Designing an antibody against a TIGR00725 family protein

The target, a TIGR00725 family protein or one domain of it: MQVGVIGSGSCYDDVCEFAFRLGQLLAERGCVVINGGLGGVMEAVSRGVSSRGGVAIGIVPGKDRRDANPYCKYVIATNMGHARNMIIVHSSDVLVAVGGGYGTVSEMAIALKEGKRVVAYKPAVKLEGLIVVKTPEEAVSKALEGLE

The starting antibody variable domains: VH: QVQLQESGPGLVKPSETLSLTCTVSGGFNPDFPYGWGWIRQPPGKGLEWIGSIESTGETLYNPSLKSRVTISVDTSKNQFSLKMNSMTAADTAVYYCARESRFRYYGGEGYINTLVRYWGQGTLVTVSS VL: QSALTQPPSVSGAPGQRVAISCTGSSANIGAGADVHWYQQLPRTAPKLLIYGNNERPSGVPDRFSGSQSGTSASLVITGLQPEDEADYFCQSWDNSLKMAVFGTGTKVTVL

In silico complex, binder last:
């Protein structure tokens, strides 16, 4: 099970803590976490995955794998800038969006258009088809429902 | 709700050591790497960051204060502390404890980006004989 | 050096727009470090007002906005209210000093 986690390159407090705990829970369920490999939500979820011995894969927008946060177990350098977001969506069986702004809304919309399940915590915009949740435990339950 | 409360003496003699404790309530995942910091404000003046510690023990200090400051954390008590040696009249200030959110820029830019999210109520420490 | 520069005071009548500048250097704001803003009401602790240059935490009115460009940042208050009378501090991270740095502070007076 490959779970995409999307969110802003910076995060604060409850959004960061949500992402960190989400990563722990996904790792405990044996999921591989796909993310953008940088900071904020991406770093928080990767650190949560790493803290439970799981696998986080960072898909970074630049040329250099060393751009990734230190908690990604594997890193793919793309040199694709924003276009790398499509790799995250296509590589994921399901996505979890954690907060975020326009970039995260764009990724949610693409994922929904592709017919993928999207679970969201504190989405900036409520799109039809999102499964909105309030806790990381709920996020994992909804993300994996019927898939495991 | 995260709440922080400073405790310790309001009066310290010159050359002595200040010891303050901050008690944190409104628990969070203890594995998450928040920074636990101290900031001070001399009466009628601006804010000066003293330093902070992660629950893992990793510390960052204001270079101008580093030689006389120790910050420690006791996760079993939900407390962190400040010790500042060799106090002088210039150290008279309101001392705030704080919880910091930290995140890093990656790609060779910047090391840490620290946000002071929650502040204690502050405690006045006067250095006088 | 160890402080970001702000004007000492600004004032406006209720309903007016005021702006507070925050000037840093290539070692902090100019290096790409985010700028945060804190409001300090009289005899109280500072409170987070704006983070990440332009983000508002829950409960902060949308009349408060932030921006960043080059080595500087700005806090704008539109529709100024009497309760906005306070001291305002910007804050960033200095990569050279490896520390958080605060602005010199601005007193906002509501006329």
């Amino acid at each position: 099970m490959q779970v995409g986690v999307i969110g802003s390159g910076s995060c604060y407090d409850d959004v960061c803590e949500f992402a960190f705990r989400l990563g722990q829970l996904l790792a405990e369920r044996g999921c591989v976490v796909i993310n953008g490999g940088l900071g904020g939500v991406m770093e928080a979820v990767s650190r949560g995955v790493s803290s439970r011995g799981g696998v986080a894969i960072g898909i970074v927008p630049g040329k250099d794998r060393r751009d990734a946060n230190p908690y990604c177990k594997y890193v793919i350098a793309t040199n694709m800038g924003h276009a790398r977001n499509m790799i995250i969506v296509h590589s994921s069986d399901v996505l979890v969006a954690v907060g975020g702004g326009y970039g995260t809304v764009s990724e949610m919309a693409i994922a929904l258009k592709e017919g993928k399940r999207v679970v969201a915590y504190k989405p900036a915009v409520k799109l039809e088809g999102l499964i909105v949740v309030k806790t990381p435990e709920e996020a994992v339950s909804k993300a994996l429902e019927g898939l495991e | 709700q995260v709440q922080l409360q400073e405790s310790g003496p309001g009066l310290v003699k010159p050359s002595e050591t200040l010891s303050l404790t901050c008690t944190v309530s409104g628990g969070f995942n203890p594995d998450f790497p928040y920074g636990w910091g101290w900031i001070r404000q001399p009466p009628g003046k601006g804010l000066e960051w003293i330093g902070s510690i992660e629950s893992t023990g990793e510390t960052l200090y204001n270079p101008s204060l580093k030689s006389r400051v120790t910050i420690s954390v006791d996760t079993s008590k939900n407390q962190f502390s400040l010790k500042m040696n060799s106090m002088t009249a210039a150290d008279t200030a309101v001392y705030y404890c704080a919880r910091e959110s930290r995140f890093r820029y990656y790609g060779g830019e910047g090391y840490i980006n620290t946000l002071v999210r929650y502040w204690g109520q502050g405690t006045l420490v006067t250095v006088s004989s | 050096q160890s402080a970001l520069t702000q004007p000492p005071s600004v004032s406006g009548a209720p309903g007016q727009r005021v702006a507070i500048s925050c000037t840093g250097s290539s070692a902090n704001i100019g290096a790409g470090a985010d700028v945060h803003w804190y409001q300090q009401l009289p005899r109280t602790a500072p409170k987070l007002l704006i983070y990440g240059n332009n983000e508002r935490p829950s409960g902060v009115p949308d009349r408060f906005s932030g921006s960043q460009s080059g080595t500087s940042a700005s806090l704008v208050i539109t529709g100024l209210q009497p309760e906005d009378e306070a001291d305002y501090f910007c804050q960033s991270w200095d990569n050279s000093l490896k520390m958080a740095v605060f602005g010199t502070g601005t007193k906002v007076t509501v006329l």

The site combines helical residues of the target (Cys16, Glu17, Phe20, Glu43, Arg47, Asp67) with loop residues (Gly9 to Asp13, Leu38 to Gly40, Ala68 to Pro70). Antibody residues are marked HC for heavy chain or LC for light chain and numbered sequentially along each chain. Residues without a chain mark belong to the target.

All structures and changes in binding described here are computed, and none has been measured. Each step makes one or more replacements in the template, the best design so far, and is judged against it.

What does HC P33V do in CDR-H1?

Result: It is predicted to diminish binding sharply. HC Pro33 rests against Arg47, whereas the valine variant has no reliable modelled position on the target. Proline's ring restricts the backbone and may hold this loop in shape. The template keeps it.

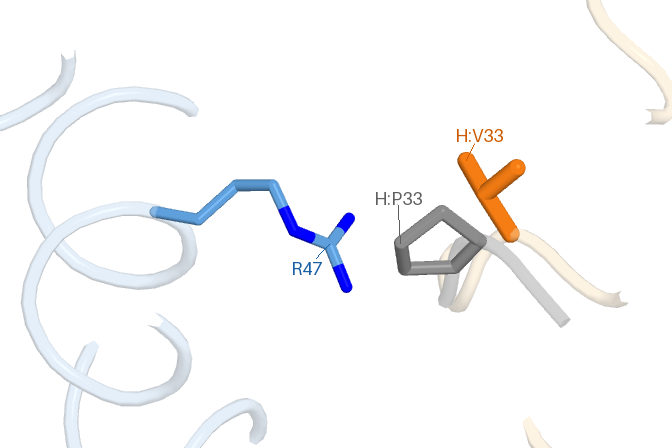
HC P33V near Arg47, with the old side chain gray, the new one orange and target residues blue. The close-ups each come from a single predicted structure, whose polar contacts are dashed; the discussion ignores those that don't recur across predictions.

How does HC G107V fare in CDR-H3?

Result: Predicted binding is essentially unchanged. Glycine only grazes Asp67, and valine sits firmly against it. A nonpolar side chain probably gains little beside a charged carboxylate, and the replacement is not kept.

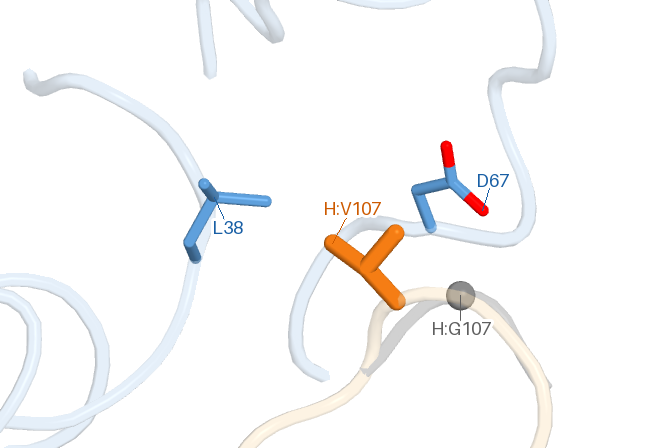
HC G107V with Leu38 and Asp67.

What follows from combining HC R99H, S101N and R117L?

Result: The set is predicted to diminish binding greatly, and is dropped. All three original CDR-H3 residues engage Asp13, the arginines through salt bridges and the serine through a hydrogen bond. The variant cannot be placed with any certainty. Stripping positive charge from around this aspartate is a plausible cause, though no single replacement can be blamed.

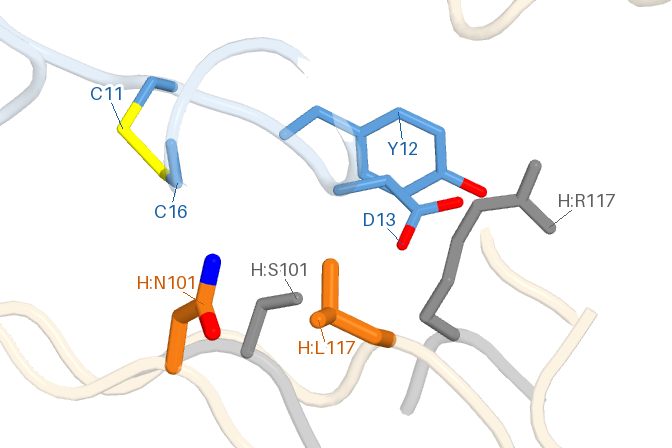
HC S101N and R117L with Cys11, Tyr12, Asp13 and Cys16.

What about HC R102L, F103N and G108P in the same loop?

Result: Together they are predicted to boost binding, and all three enter the template. HC Phe103 only brushes Cys11 and Glu43, while the smaller, polar asparagine settles against Cys11 and hydrogen bonds to its backbone. HC Pro108 makes a light contact with Asp67 that glycine lacked, and may stiffen the loop. Neither residue at HC 102 touches the target steadily. The hydrogen bond is an appealing explanation, but the credit belongs to the set.

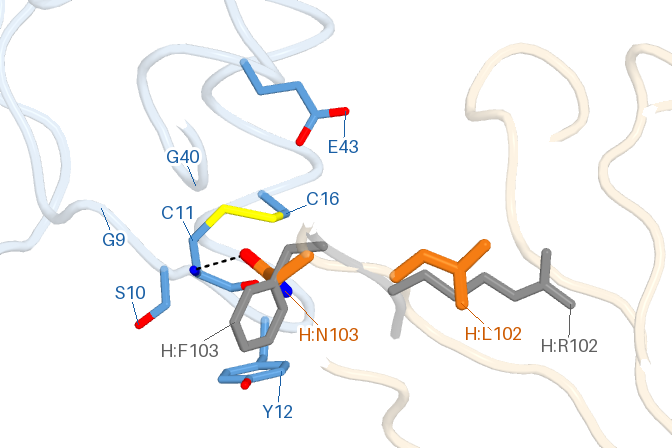
HC F103N and R102L with Gly9 to Tyr12, Cys16, Gly40 and Glu43.

How does CDR-H1 respond to HC P33L?

Result: Leucine is predicted to diminish binding, so proline stays. In this template HC Pro33 touches both Phe20 and Arg47, but leucine holds only Arg47, and HC Asp31 comes against Phe20. The salt bridge from HC Glu54 to Arg47 is lost, as is the hydrogen bond from the HC Arg104 backbone to Glu43. With valine also faring poorly, this position seems to need proline's shape more than a merely hydrophobic side chain.

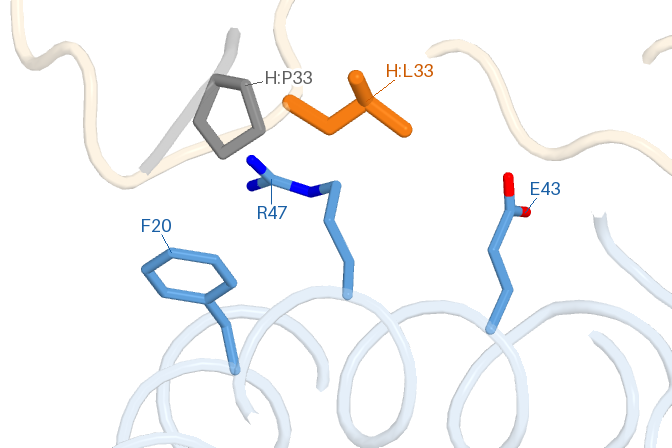
HC P33L with Phe20, Glu43 and Arg47.

What is the effect of HC E100I in CDR-H3?

Result: This replacement is predicted to boost binding and joins the template. Neither side chain has a lasting target contact, and the HC Arg104 backbone even loses its hydrogen bond to Glu43, so the contacts do not explain the gain. Isoleucine may support the loop better, or removing a negative charge may help at a site rich in acidic residues.

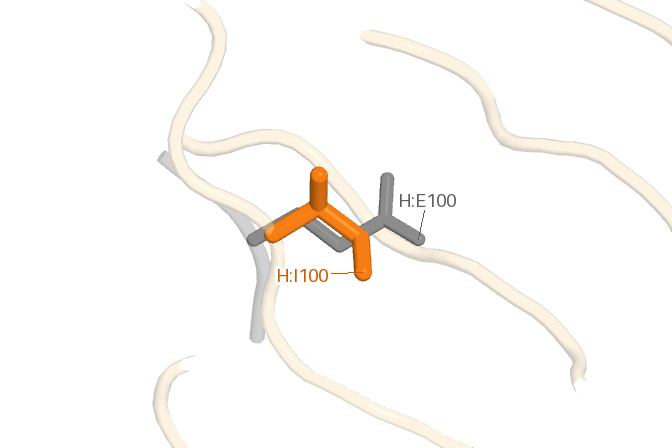
HC E100I, with no target residue near enough to draw.

What happens when HC P33V, HC N113W and LC D34N are made together?

Result: Predicted binding is greatly diminished, and none is retained. In the template, HC Pro33 meets Phe20 and Arg47, HC Asn113 skims Ser10 and Tyr12, and LC Asp34 hydrogen bonds to Tyr12. No dependable arrangement emerges for the variant. HC P33V was damaging alone and could account for this, so little is learned about the other two.

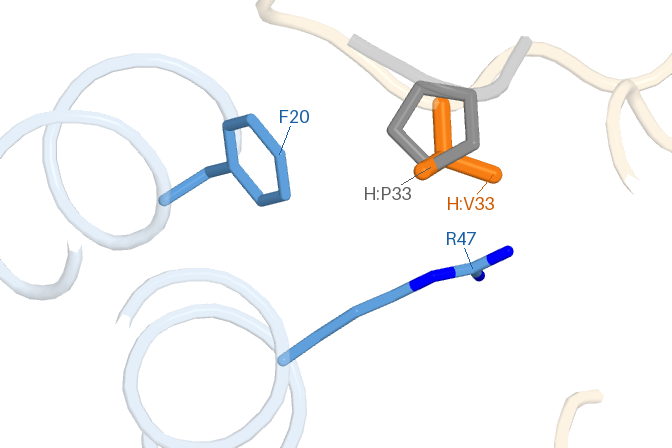
HC P33V with Phe20 and Arg47, the variant overlaid on the earlier design's pose.

Does HC F28K in CDR-H1 alter binding?

Result: It is predicted to diminish binding and is set aside. Neither residue contacts the target steadily, but the neighbours shift. HC Phe32 leaves Cys16 and Glu17 for Ala44 and Arg47, and HC Pro33 loses Phe20. In this template, HC Phe28 may help position the loop from behind.

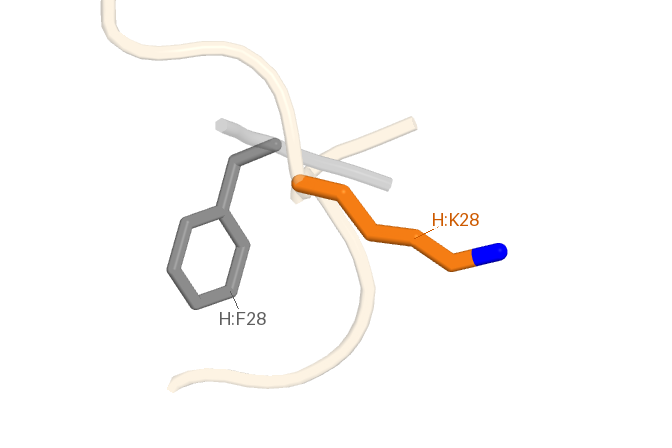
HC F28K, with the old binder overlaid on the new pose and no target residue in range.

What does LC G52A bring to CDR-L2?

Result: Binding is predicted to hold level, and glycine remains. Alanine's methyl group turns a glancing contact with Tyr12 into a closer one. There is room for it, but apparently little to gain.

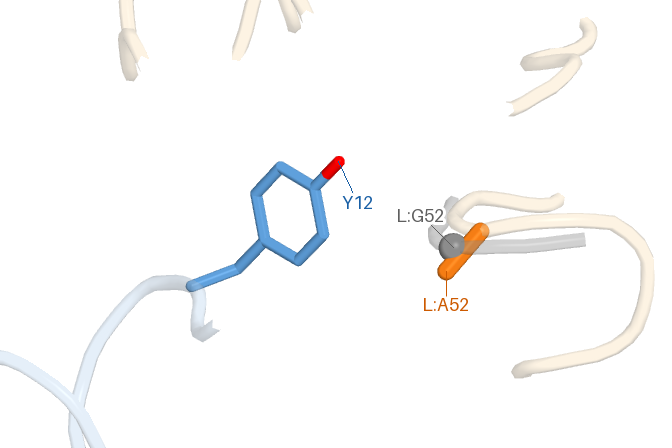
LC G52A beside Tyr12.

How do HC Y34I, HC R99Y and LC H36R work in combination?

Result: They are predicted to diminish binding severely and are discarded. HC Tyr34 lies against Glu17 and hydrogen bonds to it, HC Arg99 is here only lightly in touch with Asp13 and Glu17, and LC His36 leans on Tyr12. The variant's placement is too uncertain to describe. An isoleucine side chain cannot supply the hydrogen bond to Glu17, but any of the three could be responsible.

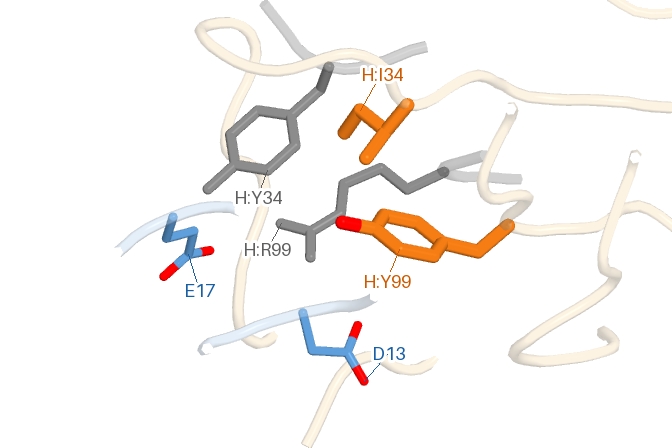
HC Y34I and R99Y with Asp13 and Glu17.

What comes of HC L115W in CDR-H3?

Result: No clear change in binding is predicted, so leucine stays. Tryptophan lies against Tyr12 as leucine does, but LC Asp34 loses its hydrogen bond to that tyrosine and LC His36 loses its contact. The larger ring may simply trade its neighbours' interactions for its own.

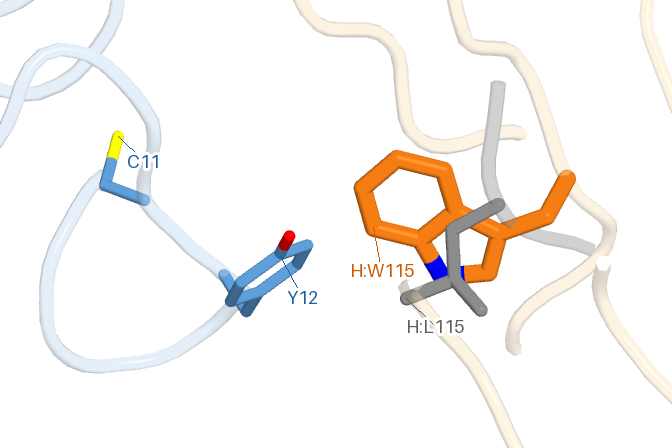
HC L115W with Cys11 and Tyr12.

What does LC H36Y do in CDR-L1?

Result: It is predicted to boost binding strongly and becomes part of the template. Histidine simply rests against Tyr12, whereas tyrosine forms a hydrogen bond with it. The longer side chain probably brings a hydroxyl to a suitable distance and angle. Made alone, this replacement earns the credit itself.

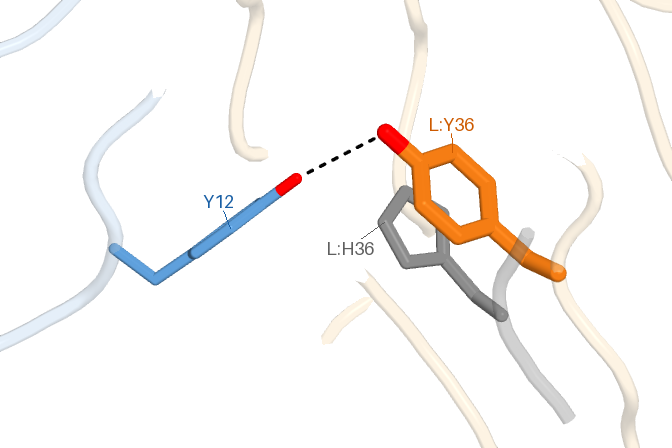
LC H36Y beside Tyr12.

How does HC F28K behave in the present template?

Result: This time predicted binding barely moves, and phenylalanine is kept. The position still has no steady target contact. HC Asp31 gains a salt bridge to Arg52 while HC Arg99 loses one to Asp13, and the two may offset each other. The earlier cost of this replacement seems to depend on the rest of the antibody.

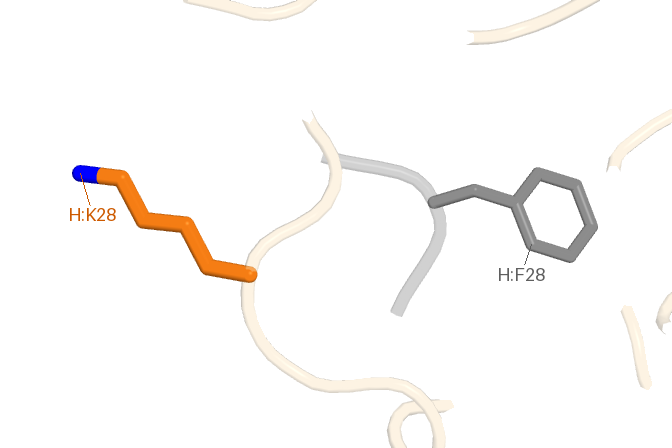
HC F28K, the old binder superimposed on the new pose, with no target residue close enough to show.

What is the effect of LC A31G in CDR-L1?

Result: The prediction is for much the same binding. Neither alanine nor glycine holds a contact with the target, so the methyl group appears unimportant. The template is unchanged.

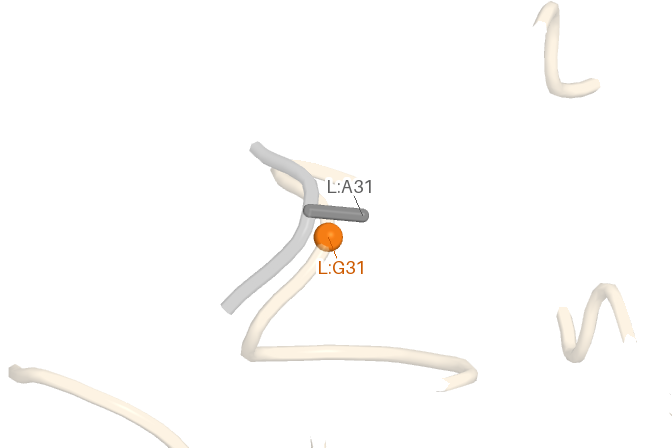
LC A31G, with no target residue in range.

How does HC T114L fare in CDR-H3?

Result: It is predicted to leave binding about where it was, and is not adopted. Neither residue engages the target. The salt bridge from HC Arg99 to Asp13 disappears without evident cost, suggesting that this template can spare it.

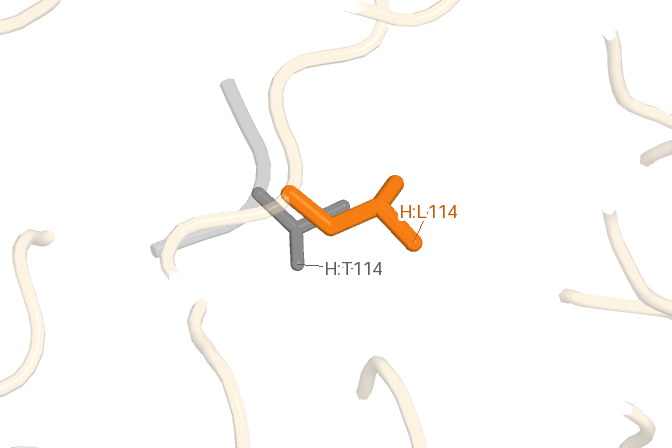
HC T114L, with no target residue nearby to draw.

What happens when HC I100E restores the original glutamate?

Result: The reversal is predicted to diminish binding sharply, so isoleucine stays. The position again makes no steady target contact, yet HC Pro33 loses Phe20 and HC Tyr106 loses Leu38. Both directions of this exchange favor isoleucine, probably through an indirect effect on how the loops sit.

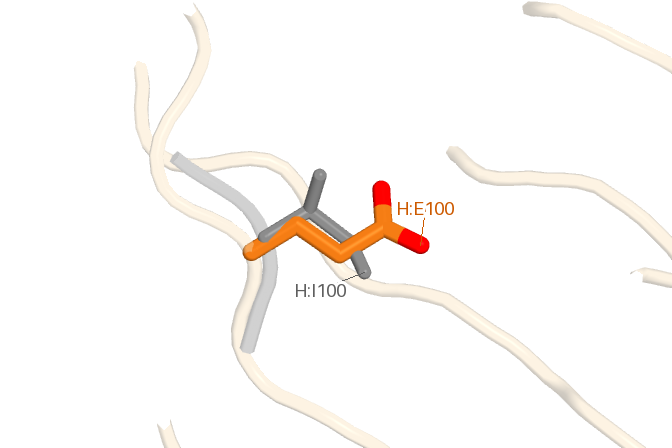
HC I100E, with no target residue close enough to show.

What does HC N29Y do in CDR-H1?

Result: Predicted binding stays about the same, and asparagine is retained. Its faint contact with Glu17 vanishes with tyrosine, which finds no steady partner, so that contact seems to matter little.

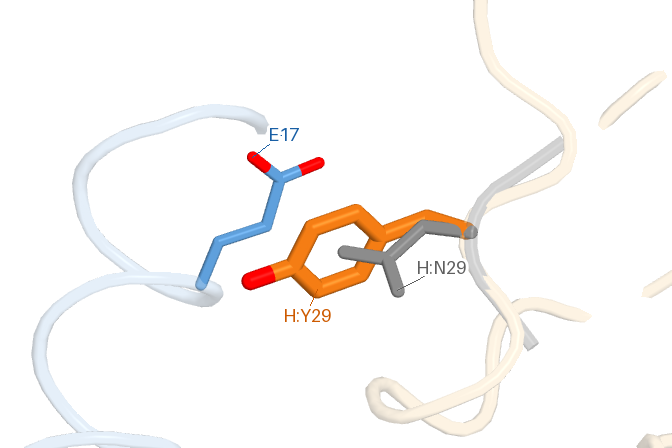
HC N29Y near Glu17.

The best design overall carries HC E100I, R102L, F103N and G108P with LC H36Y. It has a well-defined modelled interface and is predicted to bind far better than the starting antibody.

Its sequence: VH: QVQLQESGPGLVKPSETLSLTCTVSGGFNPDFPYGWGWIRQPPGKGLEWIGSIESTGETLYNPSLKSRVTISVDTSKNQFSLKMNSMTAADTAVYYCARISLNRYYGPEGYINTLVRYWGQGTLVTVSS VL: QSALTQPPSVSGAPGQRVAISCTGSSANIGAGADVYWYQQLPRTAPKLLIYGNNERPSGVPDRFSGSQSGTSASLVITGLQPEDEADYFCQSWDNSLKMAVFGTGTKVTVL

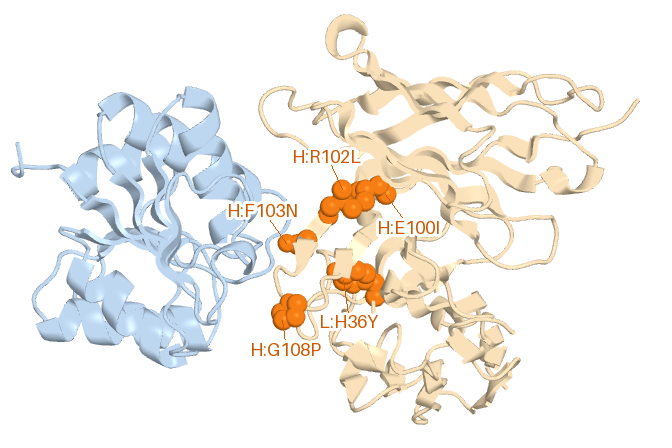
The final complex, with the target pale blue, the antibody pale orange and side chains that differ from the start as orange spheres.

What does this target want from a binder?

The predictions favor surrounding Tyr12 with hydrogen bond partners, LC Tyr36 and LC Asp34, backed by hydrophobic contact from HC Leu115 and the framework residue LC Tyr51. The favored design meets Asp13 with positive charge from HC Arg117 and the more dispensable HC Arg99, and offers the Cys11 backbone a small polar side chain, HC Asn103.

Across the helices, it sets aromatic HC Phe32 against Cys16, Glu17 and Phe20, and rigid HC Pro33 against Phe20 and Arg47. HC Tyr34 hydrogen bonds to Glu17, and acidic HC Glu54 pairs with Arg47, although HC Arg104 leaves a like charge nearby. HC Tyr106 covers Leu38, Gly39 and Ala68 to Pro70 while hydrogen bonding to Glu43. Several of these residues were never varied alone, so their roles are inferred from the modelled contacts.

Away from direct contact, the predictions favor isoleucine over glutamate at HC 100. They argue against valine or leucine at HC 33, against replacing the partners of Asp13 all at once, and against changing HC Tyr34, HC Arg99 and LC 36 together as tried here. Extra bulk at HC 107, HC 115 or LC 52 brings no expected gain.